# Designing a nanobody against a Nitrososphaerota RNA-binding protein

The target is an RNA-binding protein from Nitrososphaerota: MKNAGSIMHIAGSGRAIIRLKAALPEGQVLYDSKGTKVARVMELIGPVSGPMASAALLTNNTKKSAGSDVFTKDGPAGGRR

The starting nanobody, numbered sequentially along its chain, is: QVQLQESGGGLVQAGGSLRLSCAASGTLYIIFEMGWYRQAPGKEREFVAAISRGGNTNYADSVKGRFTISRDNAKNTVYLQMNSLKPEDTAVYYCAVESFSRSWNTIDTYWGQGTQVTVSS

Predicted structure:
């Protein structure tokens, strides 16, 4: 898995704002360090030099806090490039 | 510096409808979400509905299919159309606005004073 950024803020709605290392497409699924799905990118926001995502949270059981890292999985069967 | 003015609350019979409005004014930089929360006496404030800058909506399960959130970005105004109201929808409804700071480094949340919605059986 590749570190994609970190959670900056979680709104009362459950929407997460994520500071990204690089822009990601809408619909991109994000994982925690254990490989559990935690969020889906709904829209990109922020300046070009500092991209952020507004993401829908996908799990109720994951402890959610600002500063938590989020990850992408590479392609099938072992995270190829 | 940011002011939120709710309106549209009141008393309505079960099965009826109300429309809430919330107008935001003052120094707002980048609003990424506007929404509605509610609090009944003796209960914690709970999420009702939100709409993002891009128009993506999110609803609490208890209101899906009955409530519709919408916004007018030119007026910085969010609306909540509440249909098929039930006595359990009785609460003070609060508008909330979430906005990035000027630096994009922090997010500030602004709250309205609340508007009472009472649904009689």
């Amino acid at each position: 898995m590749k570190n994609a950024g970190s959670i900056m803020h979680i709104a009362g709605s459950g929407r997460a704002i994520i500071r990204l290392k690089a822009a990601l497409p809408e619909g991109q699924v994000l994982y925690d360090s254990k490989g559990t799905k935690v969020a889906r990118v709904m829209e990109l926001i922020g300046p070009v030099s500092g991209p952020m995502a507004s993401a829908a949270l996908l799990t109720n059981n994951t402890k959610k806090s600002a500063g938590s890292d989020v990850f992408t999985k590479d392609g099938p069967a072992g995270g190829r490039r | 510096q940011v002011q939120l003015q709710e309106s549209g609350g009141g008393l309505v019979q079960a099965g009826g409808s109300l429309r809430l409005s919330c107008a935001a004014s003052g120094t707002l930089y980048i609003i990424f979400e506007m929404g509605w929360y509610r609090q009944a006496p003796g209960k914690e404030r709970e999420f009702v509905a939100a709409i993002s800058r891009g128009g993506n909506t999110n609803y609490a399960d208890s209101v899906k299919g009955r409530f519709t959130i919408s916004r007018d970005n030119a007026k910085n105004t969010v609306y909540l159309q509440m249909n098929s109201l039930k006595p359990e929808d009785t609460a003070v409804y609060y508008c909330a606005v979430e906005s990035f700071s000027r630096s994009w480094n922090t997010i500030d949340t602004y709250w309205g004073q609340g508007t009472q919605v009472t649904v009689s059986s």

Every structure and binding outcome described here is a computational prediction, not a measurement.

## CDR2 and CDR3

The first mutant combines S52F in CDR2 with N105D in CDR3, and is predicted to bind better. The binder's Ser52 hydrogen-bonds to target Glu43, whereas Phe52 lies against target Ser13 and Arg15. Position 105 only grazes the target either way, so the new ring is the likelier contributor, though the replacements are not separated. Both carry forward into the current lead.

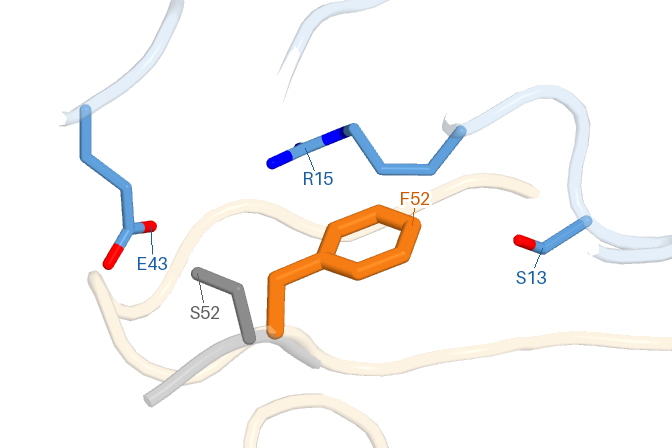
S52F beside target Ser13, Arg15 and Glu43, with the old side chain gray, the new one orange and target residues blue. Here and below, any dashes link polar atoms that lie close in one sampled model; the description keeps to bonds found in a majority of the models.

Once R53Q and F100Y are introduced, the nanobody becomes a weaker binder in the model. Gln53 gains packing against target Ile45, but Tyr100 keeps only Ile45 and Met52 of the target patch that Phe100 covers, losing Met8 and Ile17. A hydroxyl may be unwelcome on so nonpolar a surface. The binder's Gly54 also loses its backbone hydrogen bond to target Glu43.

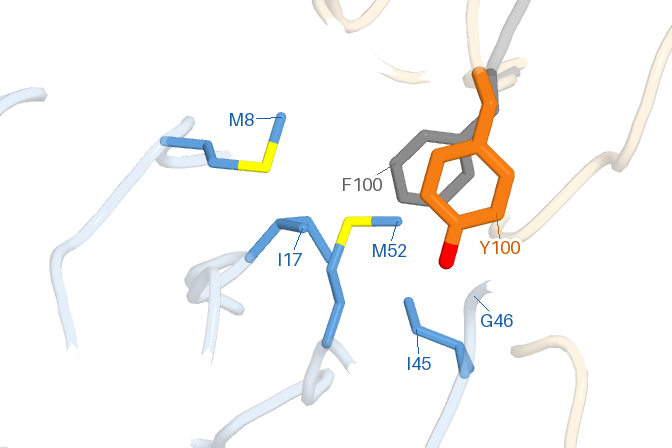
F100Y with target Met8, Ile17, Ile45, Gly46 and Met52.

F100W with T109V leaves a far weaker predicted binder. No reliable pose emerges, so there are no new contacts to interpret. The binder's Thr109 only skims target His9 while Phe100 is well packed, making tryptophan's bulk a plausible but unproven cause.

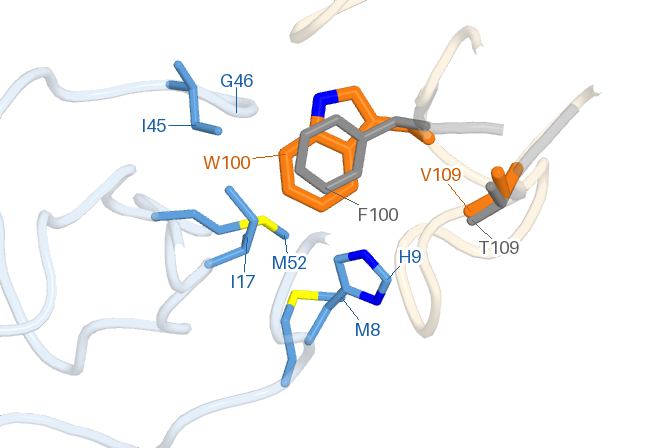
F100W and T109V with target Met8, His9, Ile17, Ile45, Gly46 and Met52.

## The CDR2 loop

Pairing A50S with R53T greatly hurts predicted binding. Both positions make only marginal contact before and after, so their own contacts explain little. Nearby, Phe52 trades target Ser13 for target Ser54, and Gly54 loses its bond to target Glu43, suggesting that the loop sits differently.

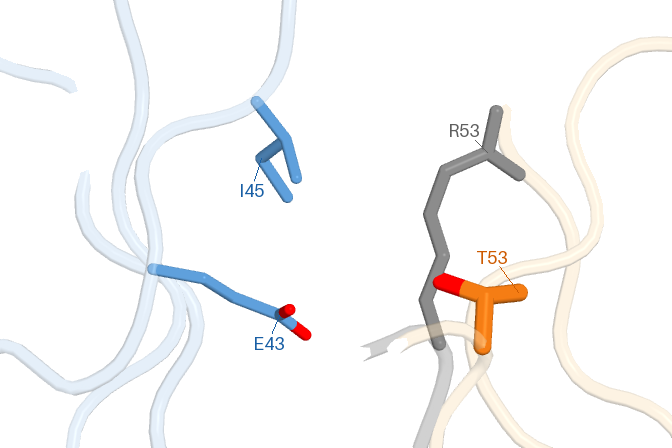
R53T with target Glu43 and Ile45.

With N56S, the modelled binder is neither tighter nor weaker. Asn56 merely brushes target Arg15 and Met42, while Ser56 hydrogen-bonds to Arg15. A new hydrogen bond need not pay, since both partners must give up bonds to water. The current lead stays.

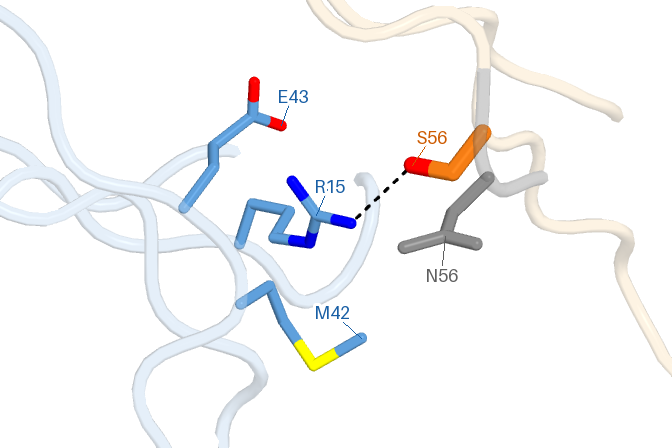
N56S with target Arg15, Met42 and Glu43.

F32M in CDR1, together with the reversion F52S, leaves a weaker predicted binder. Phe32 rests on target His9 and Ile17, whereas Met32 touches Ile45 instead. Ser52 recovers its bond to target Glu43, and the binder's Glu33 gains a salt bridge to target Arg15. These polar gains apparently cannot make up for the missing rings.

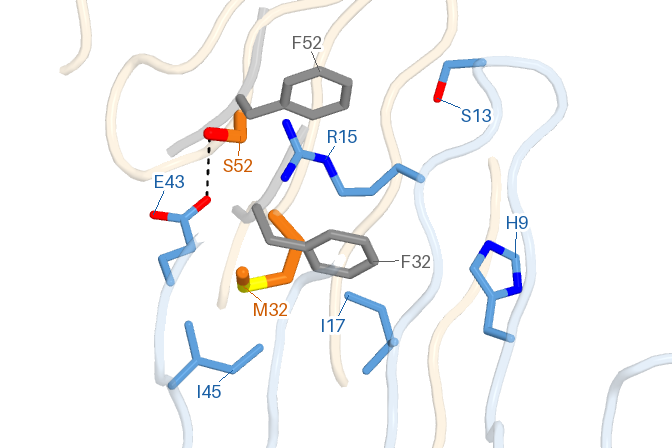
F52S and F32M with target His9, Ser13, Arg15, Ile17, Glu43 and Ile45.

Combining G54L with N56S helps predicted binding. Leu54 keeps glycine's backbone bond to target Glu43 and adds packing against Glu43 and Ile45. Ser56 now hydrogen-bonds to both Arg15 and Glu43, and the backbones of binder residues 53, 55 and 56 also engage Glu43. Since N56S alone is neutral, leucine probably drives the gain, perhaps by settling the loop around the glutamate. Both replacements join the current lead.

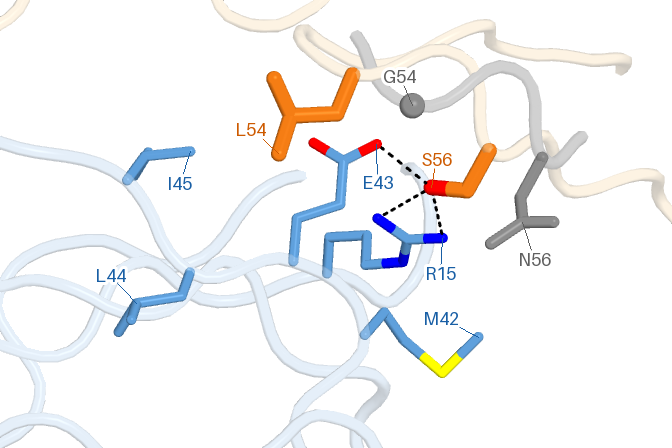
N56S and G54L with target Arg15, Met42, Glu43, Leu44 and Ile45.

## Around target His9 and Arg15

Once E98I and D105S enter CDR3, the expected binding is weaker. Glu98 both packs against and hydrogen-bonds to target His9, and Ile98 can supply only the packing. Position 105 remains peripheral. The missing bond may matter, although Phe32 also leaves His9 and Leu54 comes away from target Ile45.

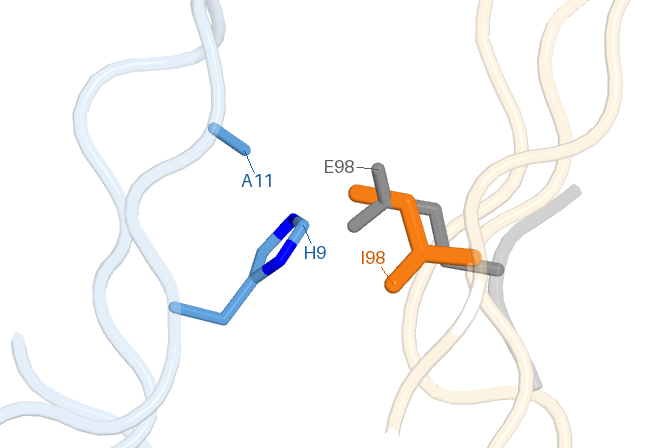
E98I with target His9 and Ala11.

N58E makes the nanobody a stronger predicted binder. Asn58, in CDR2, hydrogen-bonds to the backbone of target Ser13. The longer, negatively charged Glu58 instead lies along target Arg15 and forms a salt bridge with it. That pairing seems to outweigh both the old bond and Phe52's lost contact with Ser13, and the mutant becomes the current lead.

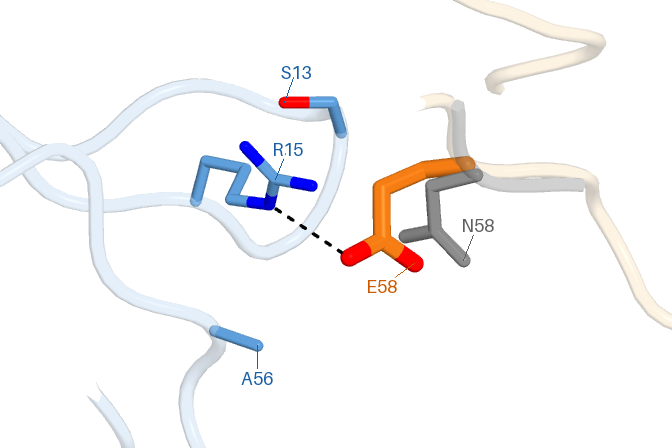
N58E with target Ser13, Arg15 and Ala56.

## Larger side chains of CDR2 and CDR3

W104F, tested alone, greatly hurts predicted binding. Trp104 in CDR3 spans target Gly46, Pro47 and Met52. Phe104 loses Gly46, and a new backbone bond to target Arg19 does not compensate. Tryptophan's broad double ring probably fits this surface better than a single ring can.

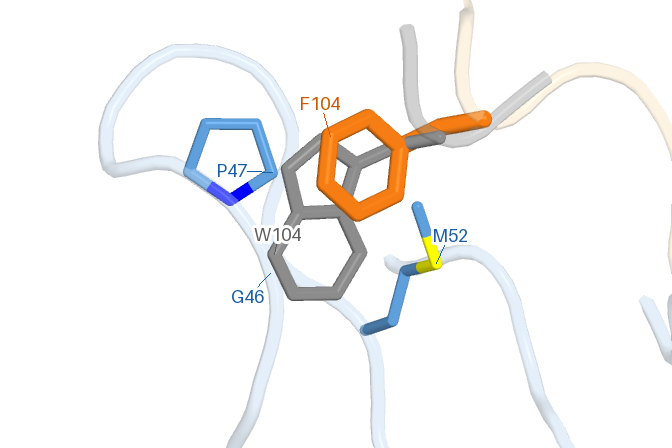
W104F with target Gly46, Pro47 and Met52.

With R53G and I107T, the modelled binder becomes far weaker. Gly53 keeps the backbone bond to target Glu43 but lacks the side chain with which Arg53 now leans on Ile45. In CDR3, Thr107 retains target Met8 and His9 but loses Ile17. Each replacement removes nonpolar contact, so either could be responsible.

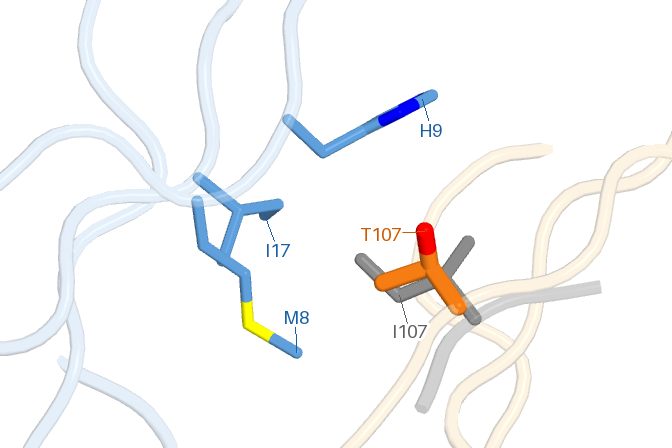
I107T with target Met8, His9 and Ile17.

F52N with L54I leaves a much weaker predicted binder. Asn52 hardly reaches target Arg15, and Ile54 gives up leucine's packing and backbone bond, only grazing target Glu43. Arg53 gains a salt bridge to Glu43, but its backbone bond and that of Gly55 disappear. Isoleucine branches closer to the backbone than leucine, which may disturb this turn.

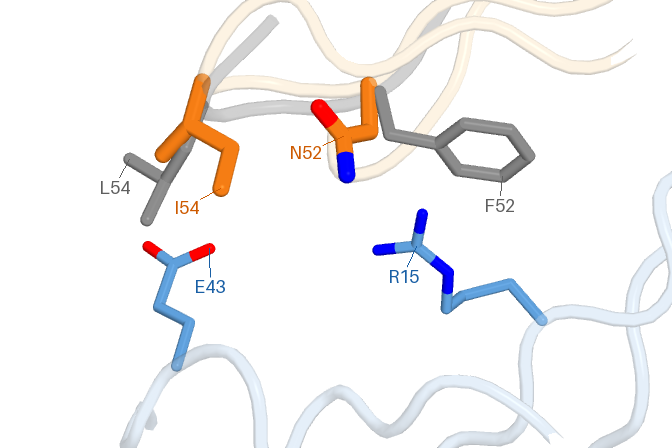
L54I and F52N with target Arg15 and Glu43, the old binder overlaid on the new pose.

Introducing F52D with L54Y greatly hurts predicted binding. Asp52 packs against target Arg15 and adds a salt bridge, while Tyr54 keeps packing on target Glu43 but loses the backbone bond and Ile45. The binder's Arg53 also loses its hold on both residues. An attractive charge pair evidently does not rescue a loop that otherwise fits less well.

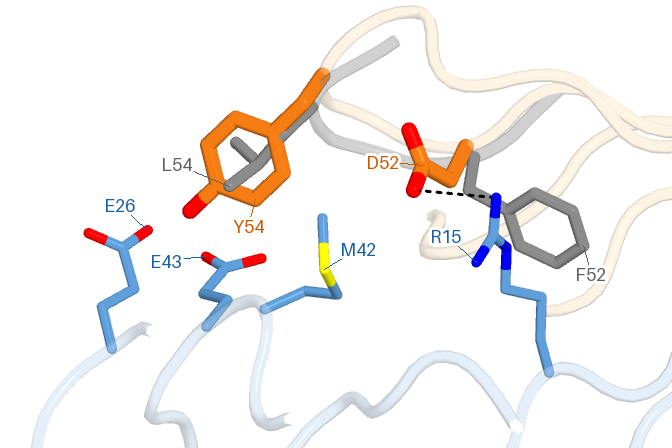
L54Y and F52D with target Arg15, Glu26, Met42 and Glu43, the old binder overlaid on the new pose.

Once F100T is introduced, the predicted binder is far weaker. Thr100 makes no lasting contact, abandoning target Met8, Ile17, Ile45 and Met52, and some CDR1 and CDR2 contacts shift too. This single replacement gives the clearest evidence that the patch needs phenylalanine's nonpolar reach.

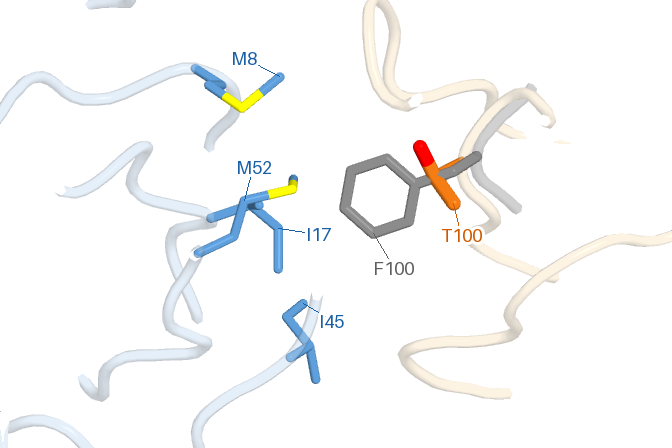
F100T with target Met8, Ile17, Ile45 and Met52.

F52S with W104Y leaves a far weaker binder in the prediction. Ser52 swaps packing on target Arg15 for a bond to Glu43, and Arg53 loses its contacts with target Glu43 and Ile45. Tyr104 touches all the target residues that tryptophan does, though perhaps less extensively. The loss cannot be assigned to either replacement alone.

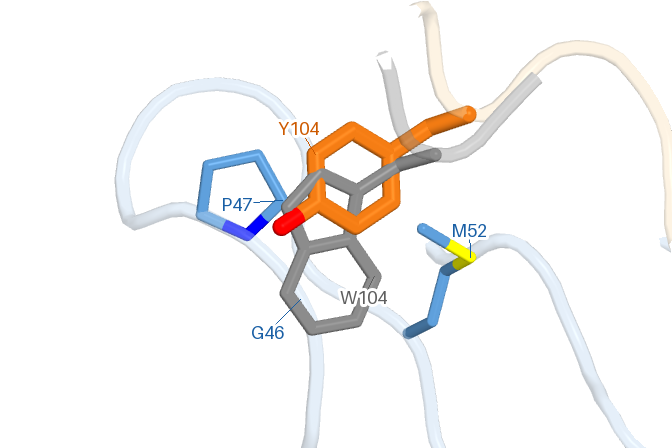
W104Y with target Gly46, Pro47 and Met52.

S103D neither helps nor hurts predicted binding. Neither side chain at this CDR3 position holds steady contact with the target. The binder's Asp105 gains a salt bridge to target Arg19 without evident benefit, and the current lead stays.

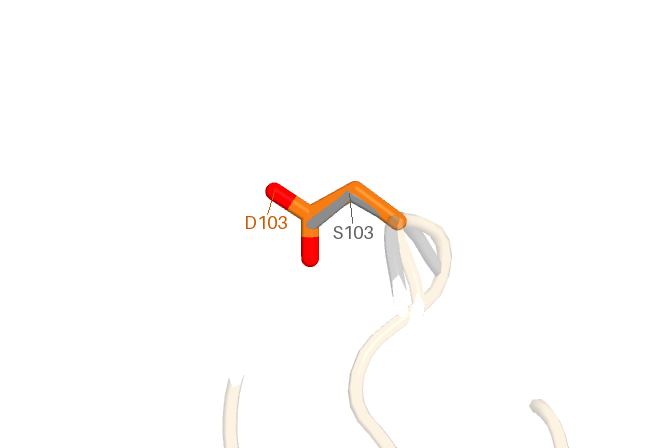
S103D, with no target residue near enough to be drawn.

## The whole interface

The best design carries S52F, G54L, N56S, N58E and N105D. It has a confidently modelled interface and is predicted to bind far better than the starting nanobody.

Its sequence is: QVQLQESGGGLVQAGGSLRLSCAASGTLYIIFEMGWYRQAPGKEREFVAAIFRLGSTEYADSVKGRFTISRDNAKNTVYLQMNSLKPEDTAVYYCAVESFSRSWDTIDTYWGQGTQVTVSS

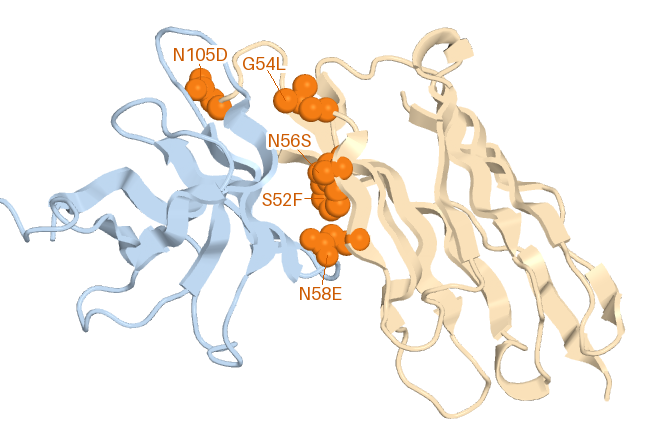
The final complex, with the target pale blue, the binder pale orange and side chains that differ from the start as orange spheres.

The predictions favor nonpolar cover from CDR3: Phe100 on target Met8, Ile17, Ile45 and Met52, and Trp104 across target Gly46, Pro47 and Met52. Paired replacements also suggest keeping the binder's Phe32, Glu98 and Ile107 around target His9. Binder Glu33, Tyr37 and Phe47 meet the target's Gly12–Ser13 loop, but their importance is untested.

In CDR2, the predictions favor an acidic Glu58 and an aromatic Phe52 against target Arg15. They also favor a turn whose backbone hydrogen-bonds to target Glu43, with a small polar Ser56 alongside and Arg53 and Leu54 resting on target Ile45.

They argue against shrinking the rings at binder positions 100 and 104. Less directly, they discourage enlarging Phe100, replacing Arg53 or Leu54, and trading the ring of Phe52 for a polar contact.